The target is the Rho-binding antiterminator from Pseudoalteromonas.

Target sequence (its residues carry no prefix): MLSCEQHDYLEVACVYHFELEVTTTDGHSYLGLAKDVRYENKTQCLVLESGSVQNAVSIAQITSLVALTDNPYFQRVDAGF

Starting antibody Fv (H: for heavy, L: for light, each numbered sequentially): VH: QVQLVQSGAEVKKPGSSVKVSCKASGGSISNSAISWVRQAPGQGLEWMGWIIAKKGKTNYAQKFQGRVIITADESSNTAYMELNSLKSEDTAVYYCAKGPKFKDYLTGKIIAIILTIWGQGTMVTVSS VL: DIVLTQTPLSLPVSLGDQASISCRSSQSLLNSYGDNMLHWYLQKPGQSPKLLIYKASNRLSGVPDRFSGSGSGTDFTLKISRVEAEDLGVYFCSQSGQNLTTTFGAGTKLELK

Here is the predicted structure of the unmutated complex.
């Protein structure tokens, strides 16, 4: 579960289209360009694009974000409790 | 969406050189590693090397060291692979591929490159 | 240098069969961060290779859940729970950890009996 500051990093990643590796509570990882934060199936999701395919990852389930794009904002963000 | 589009097929004589281009669209090569992989007819995949475009840093497979030159032009968003002293066994489809760089969190050093996006391939035929 | 050995090199199947492909590395692919730097690609006839699974077990977006990767260290397996026609082609394992080089296995051709 991300802090308020960590939610701001998601917005920056979407604005600048960072490539991310996102890990969720079940231990799965997702790889793609950050496209948007939107509501899907009554949950707030990060949309990742890999090639022509998009995947919606529940933000509440995110345990880590790794920026694979060099940027001045973050390299790795781990969700706190 | 990010795409890699390669230059067209080439027919070359032994002893000559070939330079294949790989133009990216929908994303910048400036923070990417661009890799080159070839495949002889009916054979498997053979990695040739990569370039990190922004730094101009290259890494070549030992087999191709001294014969391959990989370059990048950030202004045209294009990577190139030049293979010199061509032999008939260099007849192959040549692919460019791009993907994320995984880094050591503390040092910033690149620890792995994974090939997520591939060009369409360029057939290079070397025959007398 | 790391050598990747795939078995079998040819795997004839009927549609609906379970398929299993092995990749053995001459050296451990487990890095100091706990990641197994072993990846699986599929090349369908006339197409470029496509990444299916990275870091041994992570499916790329759009890859069906009938594909699963497992293994650690030196021994890795790709499984397809129910083979479909679109799964036919050549599967390559690959490593990306040694000195930022890439090595491919020889490939496993998944084909109809």
């Amino acid at each position: 579960m991300l802090s308020c500051e960590q939610h701001d990093y998601l917005e920056v990643a979407c604005v600048y289209h960072f490539e991310l590796e996102v890990t969720t509570t079940d231990g799965h990882s997702y790889l793609g360009l950050a496209k948007d934060v939107r509501y899907e199936n009554k949950t707030q999701c990060l949309v990742l694009e890999s090639g022509s395919v998009q995947n919606a990852v529940s933000i509440a389930q995110i345990t880590s974000l790794v920026a694979l794009t060099d940027n001045p904002y973050f390299q790795r963000v781990d969700a706190g409790f | 969406q990010v795409q890699l589009v390669q230059s067209g097929a080439e027919v070359k004589k032994p002893g000559s050189s070939v330079k294949v281009s790989c133009k990216a669209s929908g994303g910048s090569i400036s923070n990417s590693a661009i890799s080159w992989v070839r495949q002889a007819p009916g054979q498997g995949l053979e990695w040739m090397g990569w370039i990190i475009a922004k730094k101009g840093k290259t890494n070549y497979a030992q087999k191709f060291q001294g014969r391959v030159i990989i370059t990048a032009d950030e202004s045209s968003n294009t990577a190139y692979m030049e293979l010199n002293s061509l032999k008939s066994e260099d007849t192959a489809v040549y692919y460019c591929a791009k993907g994320p760089k995984f880094k050591d969190y503390l040092t910033g050093k690149i620890i792995a490159i994974i090939l997520t996006i591939w060009g369409q391939g360029t057939m290079v035929t070397v025959s007398s | 240098d790391i050598v990747l050995t795939q078995t079998p090199l040819s795997l004839p199947v009927s549609l609906g069969d379970q398929a299993s492909i092995s990749c053995r590395s001459s050296q451990s692919l487990l890095n100091s961060y706990g990641d197994n730097m072993l990846h699986w690609y599929l090349q369908k006839p006339g197409q470029s290779p496509k990444l299916l699974i990275y870091k041994a077990s992570n499916r790329l977006s759009g890859v069906p859940d009938r594909f699963s990767g497992s293994g650690s260290g030196t021994d890795f397996t790709l499984k397809i729970s129910r083979v479909e026609a679109e799964d036919l082609g050549v599967y390559f394992c690959s490593q990306s950890g040694q000195n930022l080089t890439t090595t491919f296995g020889a490939g496993t051709k998944l084909e109809l009996k």

All structures and binding effects here are computational predictions, and none has been measured.

The first design pairs H:K55Y with L:Y54F, and predicted affinity increases. In CDR-H2, H:Lys55 has no lasting contact, whereas tyrosine lies against Asp70 and hydrogen-bonds to it. H:Asn31 also engages Asp70. Framework residue L:Phe54, lacking the hydroxyl, gives up a hydrogen bond to Glu21 and rests on Ser29, Tyr30 and Leu31. Either mutation could be responsible, and both enter the incumbent, the best design so far.

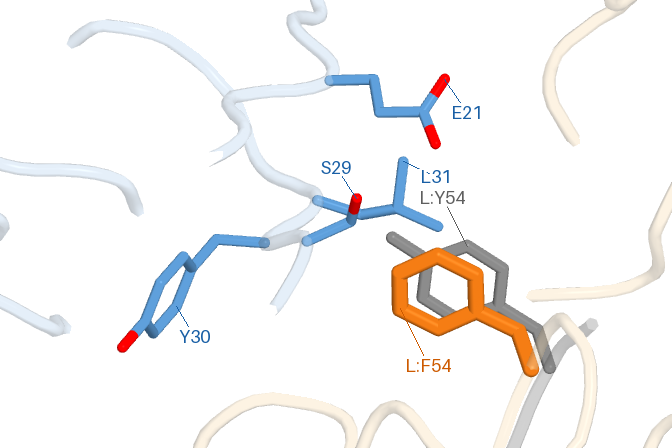
L:Y54F beside Glu21, Ser29, Tyr30 and Leu31, with the old side chain gray, the new one orange and target residues blue. Only one of the repeated predictions is pictured each time, with dashes for its possible hydrogen bonds; some don't hold up in repeat predictions, and the text doesn't count them.

With H:F102L and H:Y105M, the modelled interaction gets much weaker. In the incumbent, these CDR-H3 rings cover Leu31 and Leu68 (H:Phe102) and Val66 and Arg76 (H:Tyr105). The variant cannot be placed reliably, so the value of their broad, flat surfaces is only an inference.

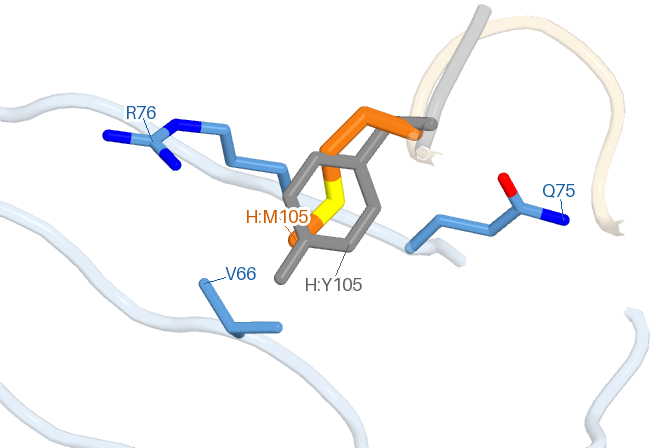
H:Y105M with Val66, Gln75 and Arg76.

Combining H:N31S, H:Y55L and L:N36S is predicted to destabilize the complex. H:Asn31, in CDR-H1, sits against Thr69 and Asp70 and bonds to the Asp70 backbone. The shorter serine keeps none of this, and H:Leu55 cannot replace tyrosine's hydrogen bond. L:36 makes no stable contact either way, which points to the losses around Asp70.

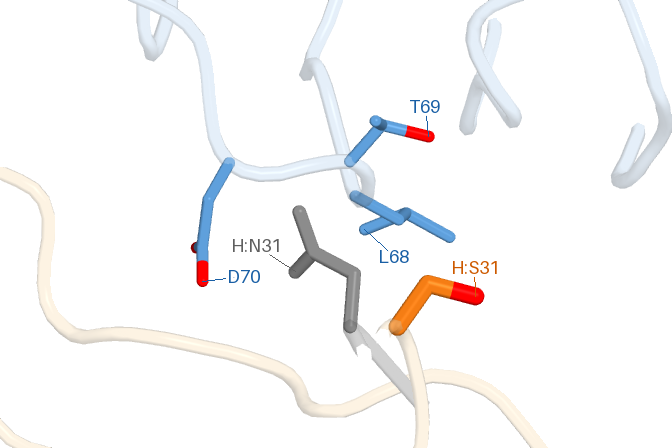
H:N31S with Leu68, Thr69 and Asp70.

H:K54I plus the reversion L:F54Y leaves predicted affinity essentially unchanged. H:Lys54 only grazes Asp70, and isoleucine makes no lasting contact here. L:Tyr54 recovers its Glu21 hydrogen bond, but H:Phe102 leaves Leu31 and L:Asn58 loses its bond to the Ser29 backbone. These may offset each other, and the incumbent stays.

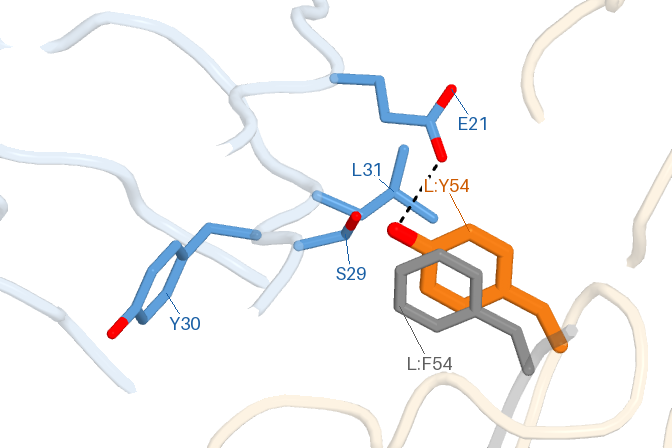
L:F54Y with Glu21, Ser29, Tyr30 and Leu31.

A design carrying H:N31T and L:N58K is predicted to bind far more weakly. Both asparagines hydrogen-bond to the target backbone, H:Asn31 at Asp70 and L:Asn58, in CDR-L2, at Ser29. Branched threonine and long, charged lysine may fit these spots poorly, but no dependable binding geometry emerges to show it.

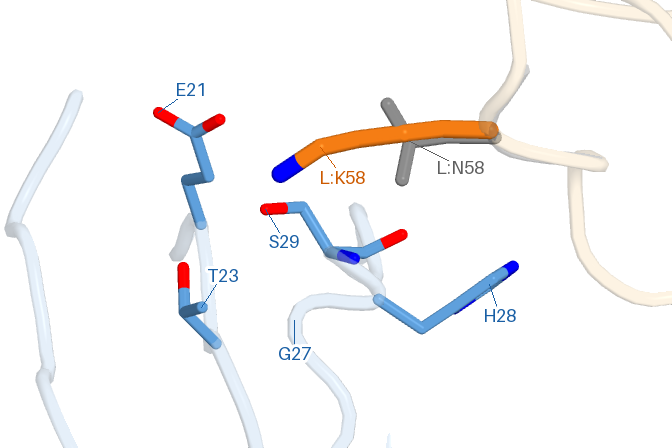
L:N58K overlaid on the earlier design's pose, near Gly27, His28 and Ser29.

Next come H:K103N and L:F54I, and predicted affinity decreases sharply. Neutral asparagine cannot reproduce the salt bridge from H:Lys103 to Asp70, and isoleucine removes the ring lying across Ser29, Tyr30 and Leu31. The variant's placement is uncertain, and either loss could dominate.

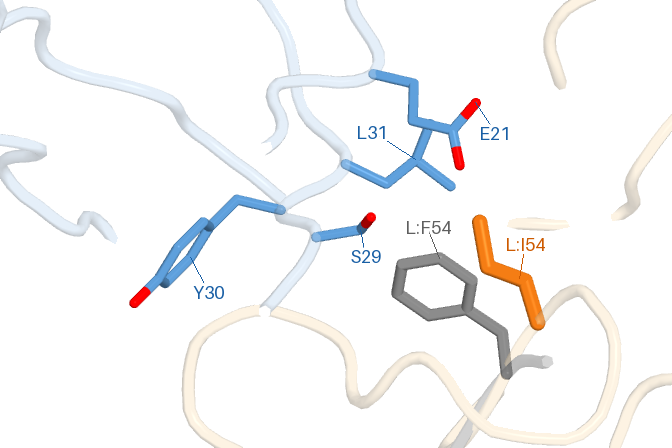
L:F54I with Ser29, Tyr30 and Leu31.

H:Y55P together with L:L60E makes the modelled interaction weaker. Proline loses Asp70, and H:Asn31 lets go of it too. In CDR-L2, glutamate trades leucine's contact with Leu31 for a hydrogen bond to Ser50, while L:Ser61 gains Val53. Those gains apparently fall short of the losses.

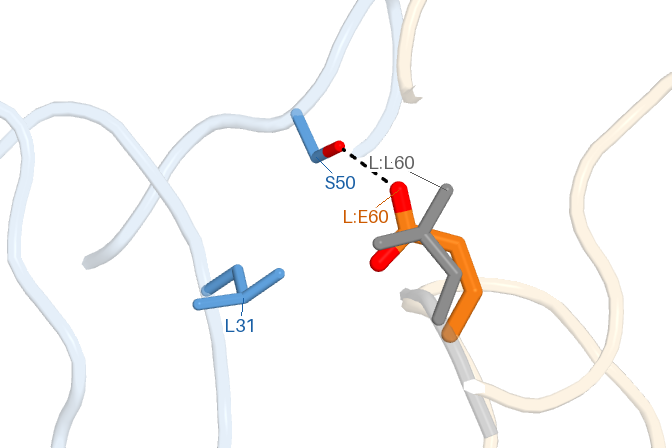
L:L60E with Leu31 and Ser50.

The pair H:K54Y and H:F102L is predicted to bind more weakly. Tyrosine, like lysine, only skims Asp70. H:Leu102 merely brushes Glu21, Leu31 and Leu68, and H:Pro100 slips off Glu19. Although H:Ser32 gains a bond to Glu19 and H:Lys103 reaches Leu68, leucine seems too small to replace the ring.

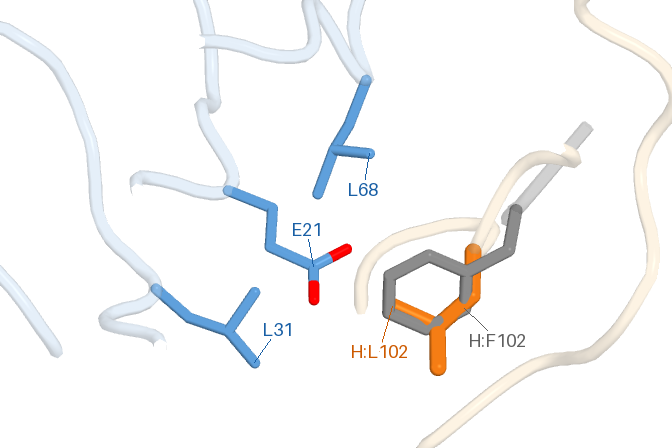
H:F102L with Glu21, Leu31 and Leu68.

Introducing H:K54I, H:T116L and L:L60Y is predicted to stabilize the complex. H:Ile54 now settles against Asp70, L:60 moves from Leu31 to Ser50, and H:116 in CDR-H3 stays marginal. Elsewhere, H:Pro100 leaves Glu19, which gains a hydrogen bond from H:Ser32 and a salt bridge from H:Lys98, while H:Lys101 bonds to the Leu68 backbone. The benefit may be partly indirect and cannot be assigned to one mutation. All three join the incumbent.

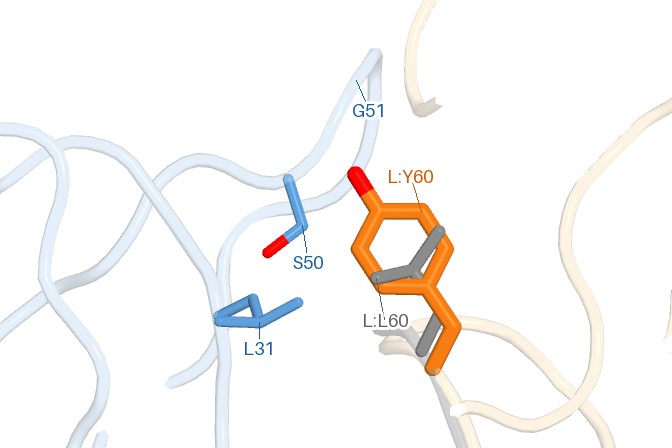
L:L60Y with Leu31, Ser50 and Gly51.

With H:Y55H alone, predicted affinity decreases. Histidine hardly reaches Asp70, and the hydrogen bonds from H:Ser32 and H:Lys101 disappear. This isolates the value of H:Tyr55: a polar ring is not enough, probably because it takes tyrosine's length to deliver a donor to Asp70.

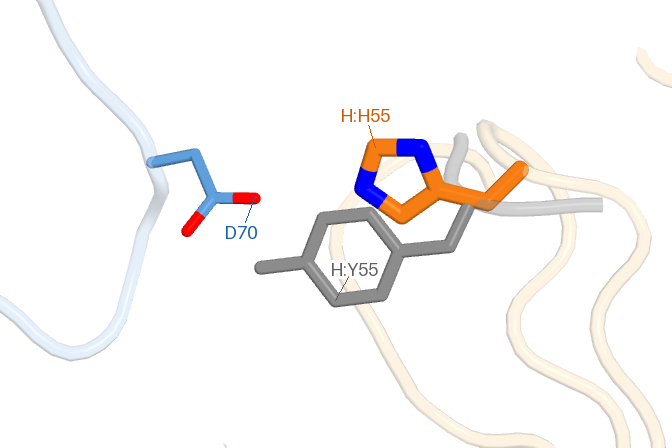
H:Y55H with Asp70.

H:G99A with H:Y105N is predicted to destabilize the complex severely. H:Gly99 lies at the edge of Glu19, and H:Tyr105 rests on Gln75 in this incumbent. An added methyl could strain CDR-H3, and asparagine offers less packing surface, but the model is too uncertain to test either idea.

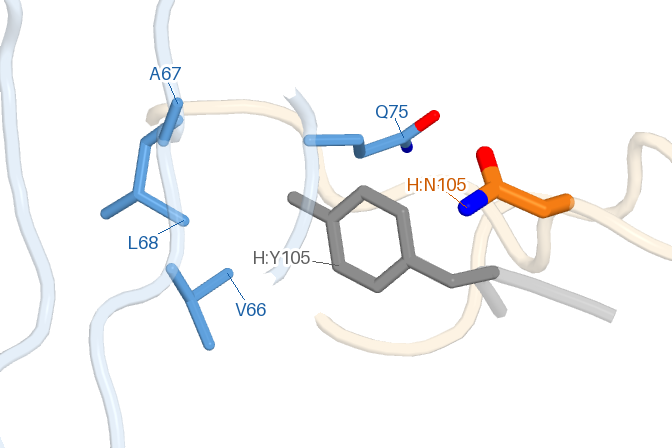
H:Y105N with Val66, Leu68 and Gln75.

Under H:Y55M and H:Y105E, the modelled interaction gets weaker. Methionine loses Asp70, while glutamate shifts from Gln75 to Arg76 without forming a salt bridge, despite the opposite charges. The H:Lys98 bridge to Glu19 and the H:Lys101 bond to Leu68 also go. Losing H:Tyr55 could be explanation enough.

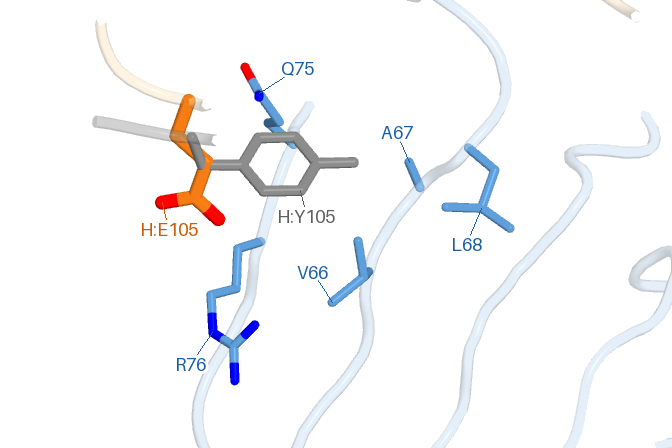
H:Y105E with Gln75 and Arg76.

The single mutation H:F102Y is predicted to bind more tightly and is carried forward. The ring keeps Leu68 and swaps Leu31 for Glu21, where its new hydroxyl forms a hydrogen bond. H:Pro100 and H:Leu116 take over Leu31, and H:Pro100 returns to Glu19 as H:Ser32 and H:Lys98 release it. Tyrosine likely suits this spot because a carboxylate sits beside a hydrophobic patch.

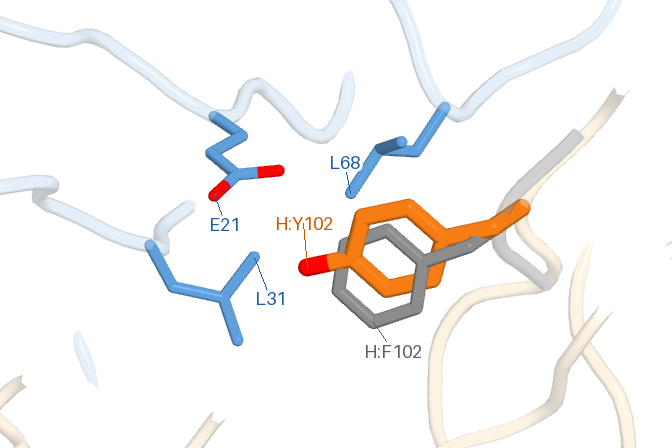
H:F102Y with Glu21, Leu31 and Leu68.

For H:I54V plus H:K103M, predicted affinity decreases steeply. The smaller valine only grazes Asp70. Methionine has much of lysine's length but no charge, and both the salt bridge and any lasting contact vanish. Together with the earlier H:K103N design, this suggests the charge matters, though neither isolates it.

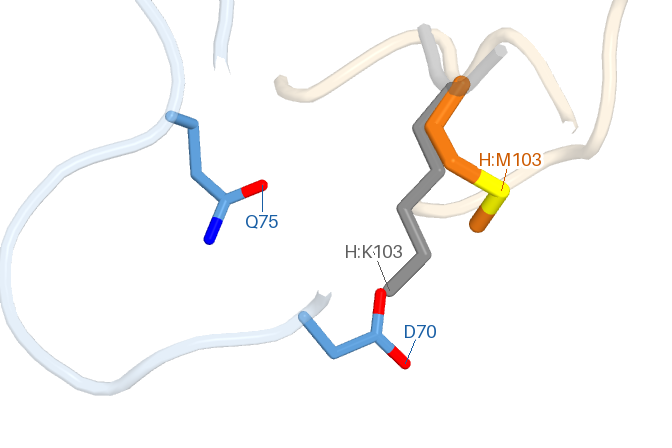
H:K103M with Asp70 and Gln75.

With L:Y33N and L:N58Y, the modelled interaction gets stronger, giving a new incumbent. L:33, in CDR-L1, has no stable contact before or after. L:Tyr58 stays against Ser29 but drops asparagine's backbone hydrogen bond, so that bond appears dispensable. H:Tyr105 gains a hydrogen bond to Arg76, while H:Pro100 loses Leu31. These contacts do not clearly explain the gain.

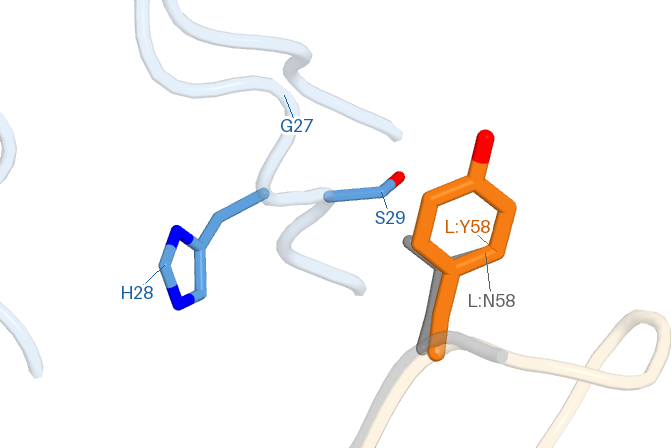
L:N58Y with Gly27, His28 and Ser29.

A design with H:Y102H and L:R59T is predicted to bind much more weakly. Histidine loses the Glu21 hydrogen bond and makes only glancing contact with Glu21 and Leu68. L:59, in CDR-L2, is peripheral as either residue. H:Gln1 leaves Gly51, and renewed bonds from H:Ser32 and H:Lys98 to Glu19 do not compensate.

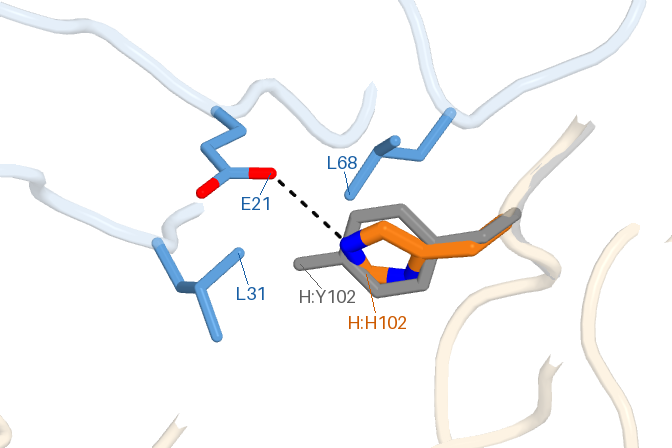
H:Y102H with Glu21, Leu31 and Leu68.

Pairing H:N31Q with H:Y102H is predicted to destabilize the complex greatly. Glutamine preserves asparagine's contacts with Thr69 and Asp70, including the backbone bond. Histidine keeps Leu68 but loses Glu21, and H:Gln1 again leaves Gly51. Since both H:Y102H designs lose the Glu21 bond, that is the likeliest cause.

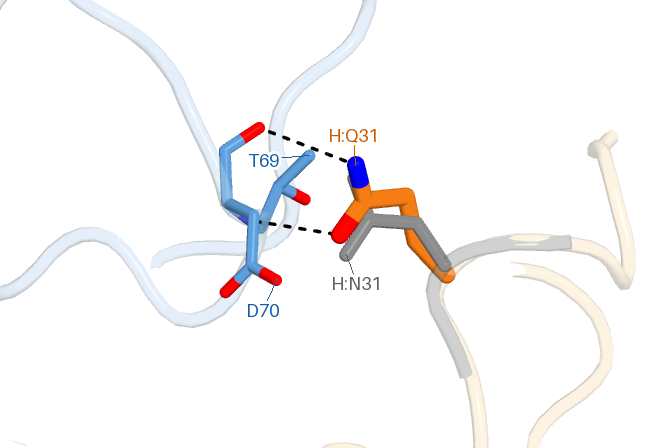
H:N31Q with Thr69 and Asp70.

The best design overall has a confidently modelled interface and is predicted to bind far more tightly than the start. It carries H:K54I, H:K55Y, H:F102Y, H:T116L, L:Y33N, L:Y54F, L:N58Y and L:L60Y.

Final sequence: VH: QVQLVQSGAEVKKPGSSVKVSCKASGGSISNSAISWVRQAPGQGLEWMGWIIAIYGKTNYAQKFQGRVIITADESSNTAYMELNSLKSEDTAVYYCAKGPKYKDYLTGKIIAIILLIWGQGTMVTVSS VL: DIVLTQTPLSLPVSLGDQASISCRSSQSLLNSNGDNMLHWYLQKPGQSPKLLIFKASYRYSGVPDRFSGSGSGTDFTLKISRVEAEDLGVYFCSQSGQNLTTTFGAGTKLELK

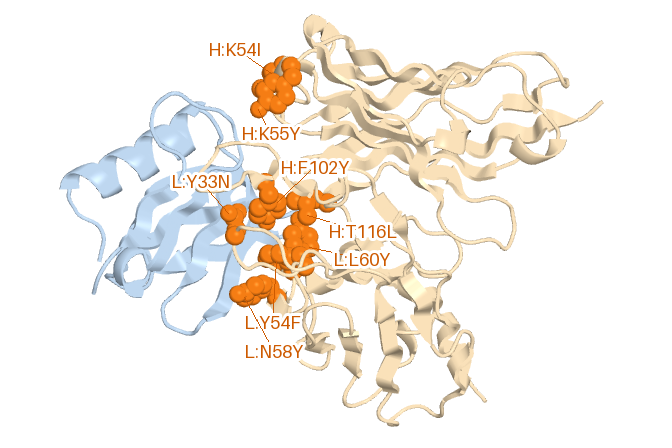
The final complex, with the target pale blue, the binder pale orange and the mutated side chains as orange spheres.

The predictions favor surrounding two acidic target residues with hydrogen-bond donors and positive charge. Asp70 takes salt bridges from H:Lys101 and H:Lys103, a hydrogen bond from H:Tyr55, a backbone bond from the H:Asn31 amide and packing from H:Ile54. Glu21 takes a salt bridge from L:Lys55 and a hydrogen bond from H:Tyr102. The tyrosines at H:55 and H:102 have the clearest support, each from a single mutation.

Around these, the models favor rings and hydrophobic side chains: H:Pro100 and H:Tyr102 on Leu68, L:Phe54 and H:Leu116 on Leu31, H:Tyr105 on Val66 and Arg76, L:Tyr58 on Ser29 and L:Tyr60 on Ser50. Most of these preferences rest on combined mutations and are less certain.

The predictions argue against replacing H:Tyr55, putting leucine or histidine at H:102, neutralizing H:Lys103, shortening H:Asn31 or removing the rings at H:105 and L:54. Extra bonds to Glu19 are a poor guide, since they appear in designs of both higher and lower predicted affinity.